Designing a minibinder for a DUF4174 protein

A tryptophan on a loop marks the binding site of this target, a DUF4174 domain-containing protein from Gammaproteobacteria. Nearby, two methionines and a proline form a nonpolar patch bordered by charged residues. Nothing here comes from measurement: every structure and outcome is a computed prediction.

Target sequence: MNMIRHTALLLLGILVITTVEARTMNSLSDLQWQNRIILVGNPESKGEAIEALNRFRDGIEERDIAWFVVDEESVESNINGLTAALSESVRARLNEGQTEVILIGKDGGVKDRGRQLDMDHLFSLIDSMPMRIREMKQQKD

Starting binder, 74 residues: DDEIEEDIEEDFEAFAYESQDSSSNFTNEEDFIIALEEYLKYLQNKYKGNPKVVKKIDKIFRRVIKKTYKKIFQ

Computed backbone of the complex, before any changes:
């Protein structure tokens, strides 16, 4: 008696649910409040920098770190869907041709500058920050 | 509900204190208030699914300003 109408309404409901898409990141400001940021500019070896970051993957995820490794040819990141706009935003924060490592807090402020990627140092610094201390306190329970 | 309000206030305070450590962030009171207002907007969007919390966020913001201003600008 009208089973076809009920089936059609169900199919329409399913189609509406499937239209939700993930956010696109077009600037470092889109990461503010959600991520800490590590910028690795012009490392002596891009492959070794990326390998080091991958070794610390669990600690990076725990601290909400988005990382970017940048040289003249490319920008690499742990962010899915890296856009040309986001890459340009990253380059704007770095000095051309200079080897540097920059830590940016969730508030968008620069927290550290150096020449070497030292993940133990960066984690120690992050773990001393008020927002990180608050996060760790919430995670224990 | 009330536990969420305390969590929001503590998160807001942690933001305020962490932001003062940036070498260029707070050259004056106006810049401090602007930074806190930007964080307020972030929190209002984050908690938009909880109308009771959204209504209280302005009160929390005013308390955090009063509490942190003395420590930062004394």
């Amino acid at each position: 008696m009208n089973m076809i109408r009920h089936t059609a309404l169900l199919l329409l409901g399913i189609l509406v649910i499937t239209t939700v898409e993930a956010r696109t990141m077009n600037s470092l400001s889109d990461l503010q409040w959600q991520n800490r940021i590590i910028l690795v500019g012009n490392p002596e070896s891009k492959g070794e920098a990326i390998e080091a970051l991958n070794r610390f993957r669990d600690g990076i995820e725990e601290r909400d770190i988005a990382w970017f490794v940048v040289d003249e040819e490319s920008v690499e990141s742990n962010i899915n869907g890296l856009t040309a706009a986001l890459s340009e935003s990253v380059r704007a924060r770095l000095n051309e041709g200079q080897t540097e490592v920059i830590l940016i807090g969730k508030d968008g402020g620069v927290k550290d500058r150096g020449r070497q990627l030292d993940m133990d140092h960066l984690f120690s610094l992050i773990d001393s920050m008020p927002m990180r201390i608050r996060e760790m306190k919430q995670q224990k329970d | 509900d009330d536990e969420i309000e305390e969590d929001i206030e503590e998160d807001f305070e942690a933001f305020a204190y962490e932001s003062q450590d940036s070498s260029s962030n707070f050259t004056n009171e106006e810049d401090f208030i602007i930074a806190l207002e930007e964080y307020l907007k972030y929190l209002q969007n984050k908690y938009k699914g909880n109308p009771k919390v959204v209504k209280k966020i302005d009160k929390i913001f005013r308390r955090v300003i009063k509490k942190t201003y003395k420590k930062i600008f004394q």

The binder meets the target through its first two helices and the loop between them. Each trial is compared with the parent, the best design so far, and only edits that improve on it are kept. Edited residues always belong to the binder, and the partners named for them belong to the target.

Trial 1. Y39, in helix 2, rests against the target's W33. Does Y39->K favour binding or disfavour it? Result: Disfavours it, by prediction. No reliable binding pose emerges. A flexible, charged lysine is probably a poor substitute for an aromatic ring beside tryptophan.

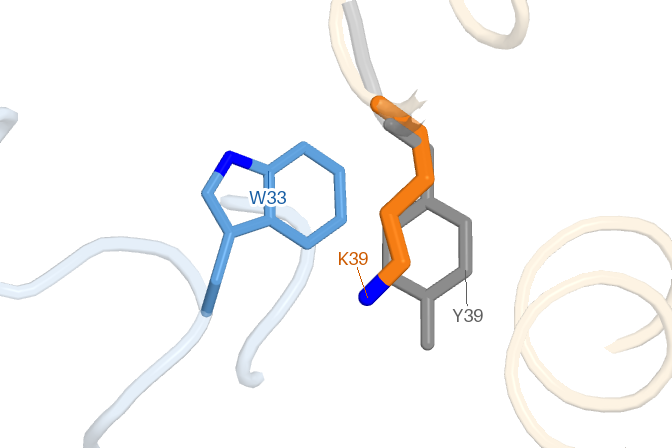
Y39->K beside W33, with the old side chain gray, the new one orange and the target blue. The close-ups each come from a single predicted structure, whose polar contacts are dashed; a bond that most other predictions lack is treated as absent in the text.

Trial 2. In helix 1, F15 touches the target's W33, D107 and M131. Binder E18 lies against M129, P130 and M131, hydrogen-bonding to K111 and the M131 backbone. Y42, in helix 2, touches W33. What does F15->M + E18->L + Y42->W do to the interaction? Result: It greatly loosens the predicted interaction. The binder cannot be placed with confidence. Lost hydrogen bonding or altered aromatic packing could be responsible.

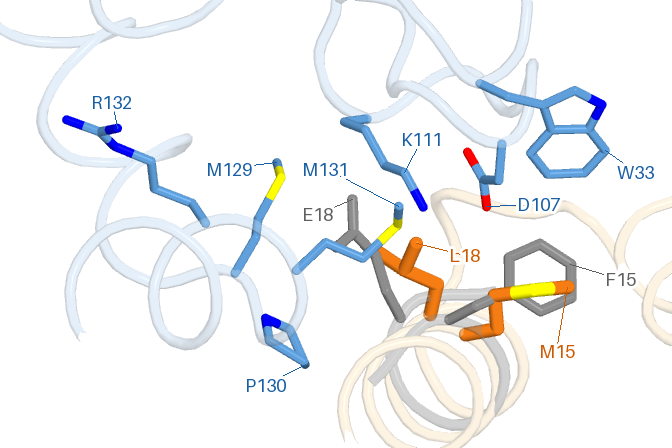
E18->L and F15->M laid onto the parent's pose, near target W33, D107 and M131.

Trial 3. D7 and E10, in helix 1, form salt bridges with the target's R134, while loop residue S22 hydrogen-bonds to K111. Is D7->E + E10->K + S22->G harmful or helpful to the complex? Result: Neither; roughly neutral in the model, so the parent stays. E7 keeps its bridge, K10 touches R134 despite their like charges, and G22 has no steady partner. Binder D11 gains a hydrogen bond to Q138, perhaps offsetting the losses.

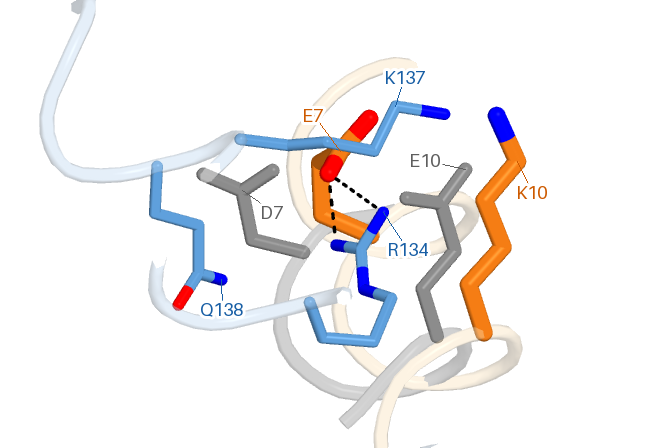
D7->E and E10->K with target R134, K137 and Q138.

Trial 4. E18 hydrogen-bonds to K111 and the M131 backbone, and sits near the target's similarly charged D107. Is the E18->M variant better, worse or tied? Result: Predicted to be far worse. It has no dependable pose. Methionine removes the charge repulsion but cannot replace the carboxylate's hydrogen bonding, which seems to matter more.

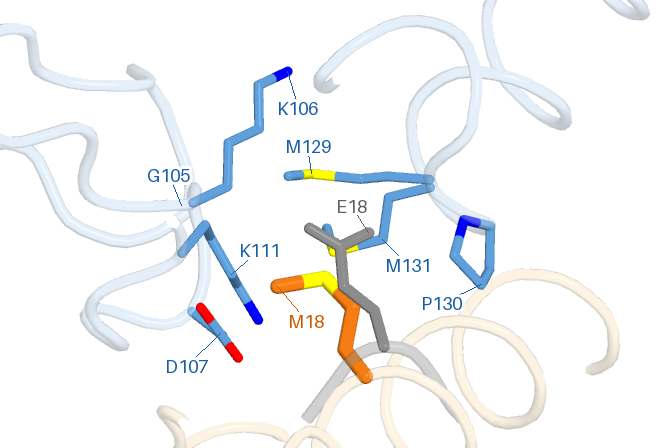
E18->M laid onto the parent's pose, near target D107, K111 and M131.

Trial 5. F15 and Y42 both touch the target's W33, while N25, in the loop, has no steady partner. Is binding preserved with F15->L + N25->A + Y42->P? Result: No, predicted binding falls sharply. The pose becomes uncertain. Two aromatic rings disappear and proline may disrupt helix 2, but these effects cannot be separated.

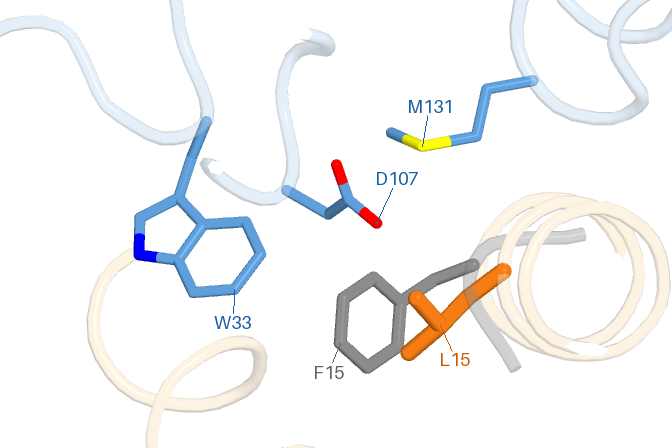
F15->L laid onto the parent's pose, with target W33, D107 and M131.

Trial 6. D21, at the end of helix 1, makes no lasting target contact. Does D21->Q favour binding or disfavour it? Result: Favours it in the prediction, and this becomes the parent. The pose shifts, Q21 settles against the target's P130, and binder S22 now leans on K111. A longer, neutral side chain plausibly suits the nonpolar proline better.

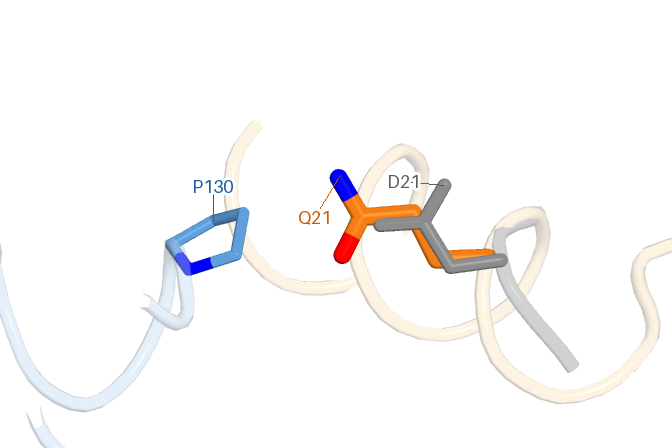
D21->Q beside target P130.

Trial 7. D11, in helix 1, pairs with the target's R134, and Q21 touches P130. E18 now has a salt bridge to K111 alongside its hydrogen bonds. What does D11->E + E18->I + Q21->M do to the interaction? Result: It loosens the modelled interaction severely. No trustworthy pose remains. Another nonpolar residue at position 18 is a likely cause, given trial 4, though the other edits may contribute.

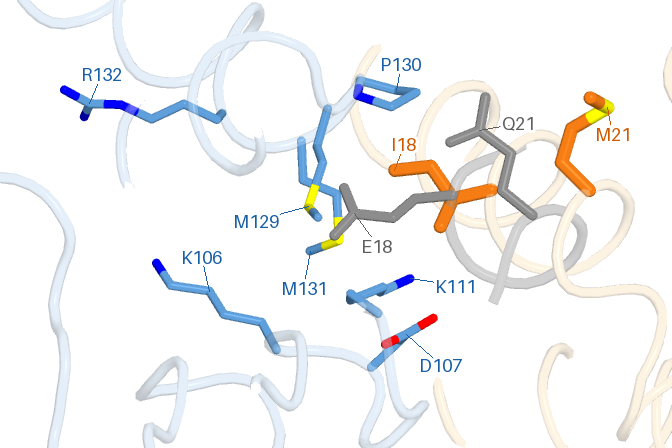
E18->I and Q21->M laid onto the parent's pose, near target K111, P130 and M131.

Trial 8. In this parent, E38 of helix 2 lies against the target's W33. Is E38->W harmful or helpful? Result: Predicted to be very harmful. The binder finds no clear placement. A bulky ring may crowd the space around W33, although no contacts are available to confirm this.

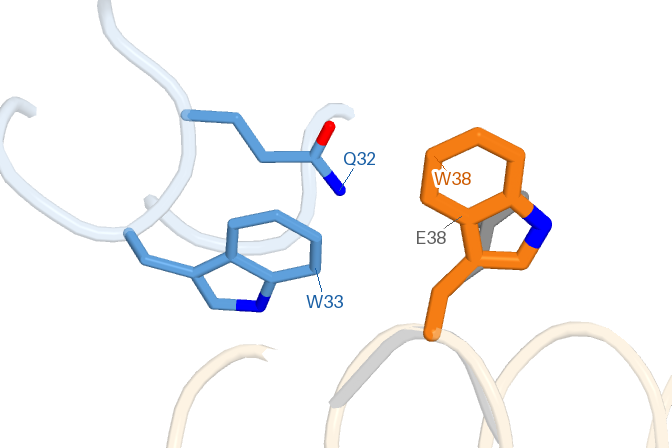
E38->W laid onto the parent's pose, beside target Q32 and W33.

Trial 9. S23, in the loop, has no steady target partner. Is the S23->E variant better, worse or tied? Result: Far better by prediction, making it the new parent. In a shifted pose, E23 touches the target's V110 and R113, forming a salt bridge with R113 and a backbone-to-backbone hydrogen bond with V110. Binder S22 stops leaning on K111 but keeps its hydrogen bond. Glutamate's reach and charge probably fasten the loop to this part of the target.

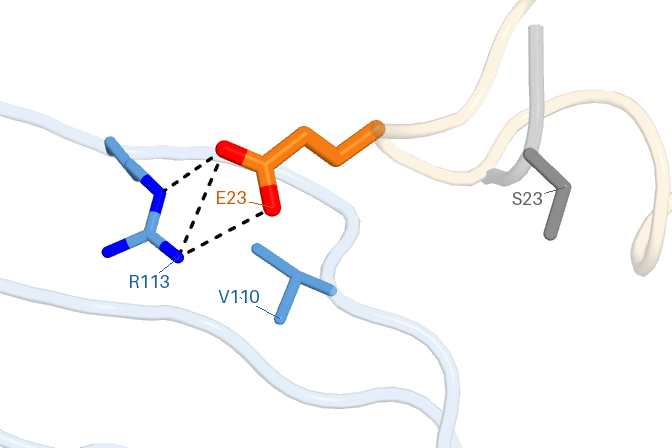
S23->E with target V110 and R113, the old binder laid onto the new pose.

Trial 10. E18 still lies across the target's M129, P130 and M131. Is binding preserved with E18->D? Result: No, computed binding is reduced. D18 retains both hydrogen bonds and gains a salt bridge to K111, but loses contact with M129. Length therefore appears to matter as well as charge.

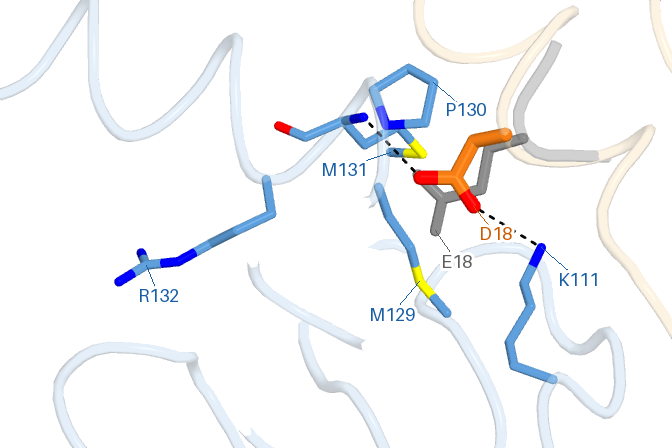
E18->D among target K111, M129, P130 and M131.

Trial 11. F15 contacts the target's W33, D107 and M131; S22 touches G109 and hydrogen-bonds to K111; N25 has no regular partner. Does F15->A + S22->G + N25->K favour binding or disfavour it? Result: Disfavours it in the model. A15 loses D107, G22 only grazes V110 and K111, and K25 stays unengaged. The shifted pose adds contacts from binder D11, S19 and Q21, apparently too little to compensate.

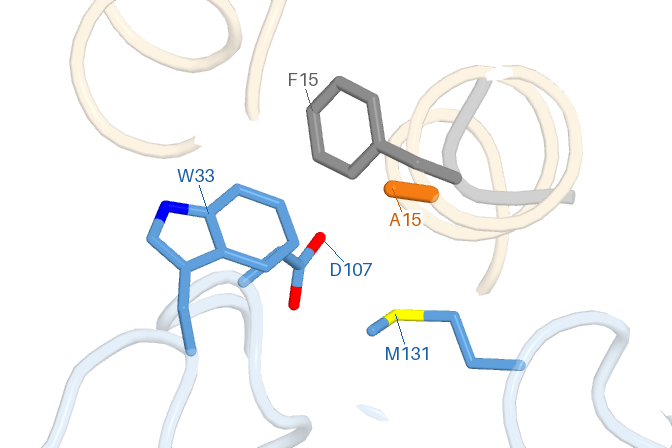
F15->A with target W33, D107 and M131.

Trial 12. E18 spans the target's M129 to M131, S22 meets G109 and K111, and Y42 rests on W33. What does E18->D + S22->Q + Y42->V do to the interaction? Result: It is predicted to loosen it greatly. No convincing pose is found. The drop exceeds that of E18->D alone, suggesting a further cost from one or both companion edits.

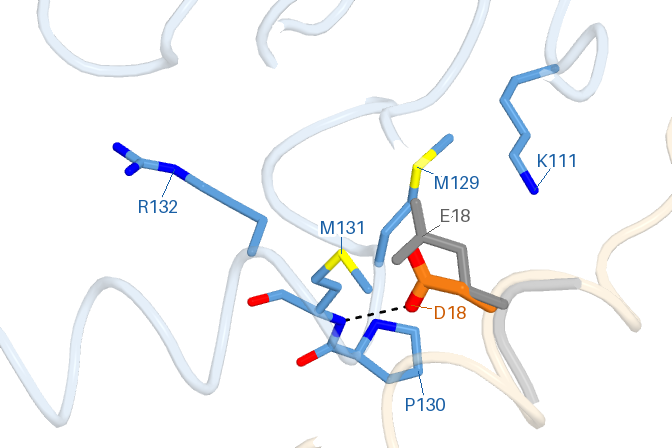
E18->D near target K111, M129, P130 and M131.

Trial 13. The F15 ring sits among the target's W33, D107 and M131. Is F15->A alone harmful or helpful? Result: Harmful, as modelled. A15 still touches W33 and M131, but the pose shifts, and binder S22 and E23 lose their packing against G109 and R113 respectively. The ring may both fill space and hold the loop in position.

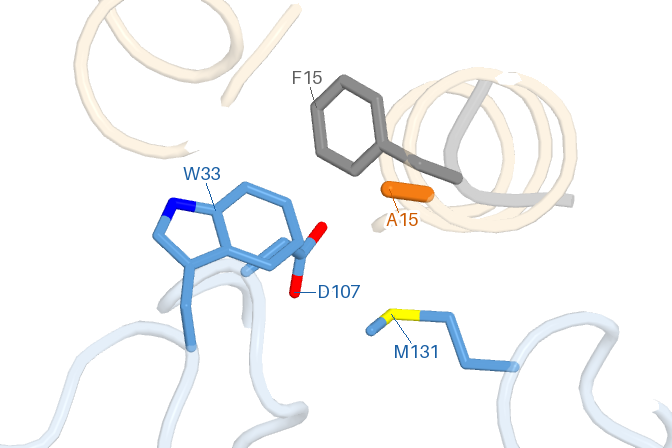
The single edit F15->A beside target W33, D107 and M131.

Trial 14. Q21 now only brushes the target, S22 contacts G109 and K111, and F32, in helix 2, has no steady target partner. Is Q21->S + S22->G + F32->L better, worse or tied? Result: Far worse in the prediction. The pose moves, and S21 hydrogen-bonds to K111 while G22 hardly engages. These contacts do not explain so large a drop; altered packing within the binder is one possibility.

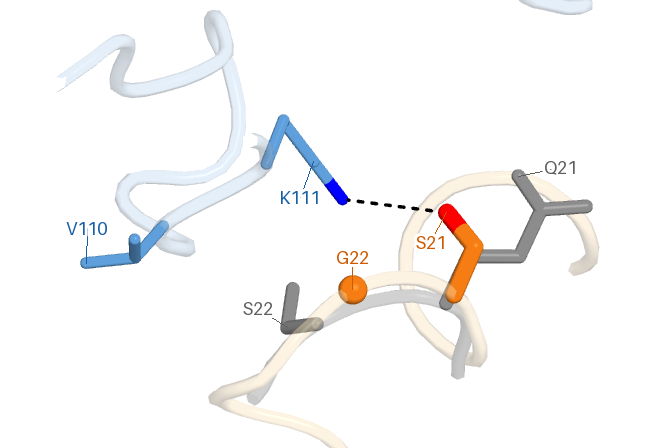
Q21->S and S22->G with target V110 and K111, the old binder laid onto the new pose.

Trial 15. E10 forms a salt bridge with the target's R134, while E6 in helix 1 and I57 in helix 3 make no lasting target contact. Is binding preserved with E6->R + E10->K + I57->L? Result: Preserved and improved, by prediction, so all three edits are kept. K10 lies against the like-charged R134, and R6 and L57 remain unengaged. The contacts do not account for the gain, and no single edit can be credited.

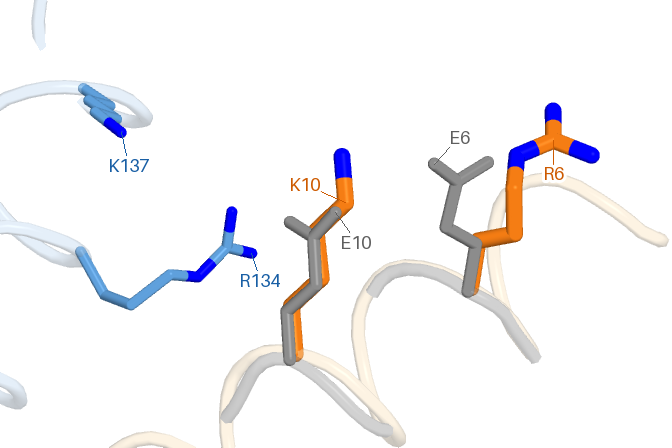
E6->R and E10->K with target R134 and K137.

Trial 16. Y17, in helix 1, touches the target's P130, E23 holds V110 and R113, and Y39 meets W33. Does Y17->F + E23->A + Y39->W favour binding or disfavour it? Result: Strongly disfavours it, as computed. The pose is no longer reliable. Losing the R113 salt bridge is a likely cause, given trial 9, but the aromatic swaps may also matter.

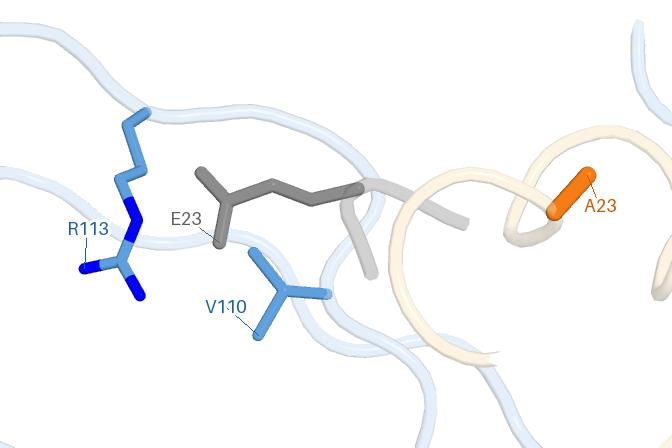
E23->A laid onto the parent's pose, with target V110 and R113.

The best design comes from trial 15 and carries E6->R + E10->K + D21->Q + S23->E + I57->L. It is predicted to be far better than the start, with a confidently modelled interface.

Final sequence: DDEIERDIEKDFEAFAYESQQSESNFTNEEDFIIALEEYLKYLQNKYKGNPKVVKKLDKIFRRVIKKTYKKIFQ

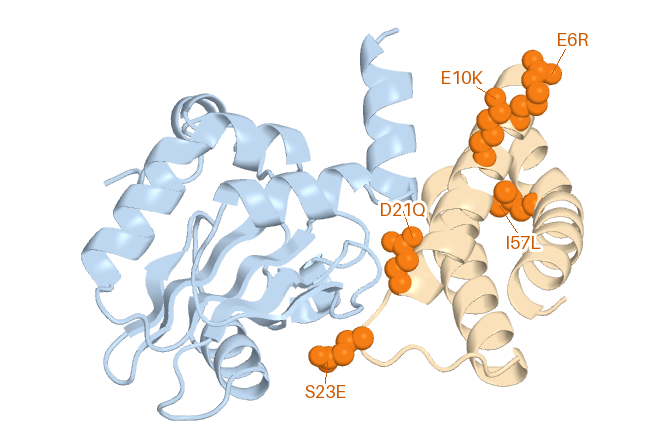
The final complex, with the target pale blue, the binder pale orange and side chains that differ from the start as orange spheres.

The predictions favour a binder with two well-placed glutamates: E18 to hydrogen-bond to the target's M131 backbone while reaching M129, and E23 to engage V110 and R113. They favour aromatic residues around the target's W33, with direct evidence for F15 and Y39 and only combined edits supporting Y42. Glutamine does better than aspartate at position 21. The best design also keeps Y17 against P130, S22 bonded to K111, and acids at positions 7 and 11 facing R134, while position 10 need not be acidic. The predictions argue against a nonpolar or shorter residue at 18, alanine at 15, lysine at 39 and tryptophan at 38.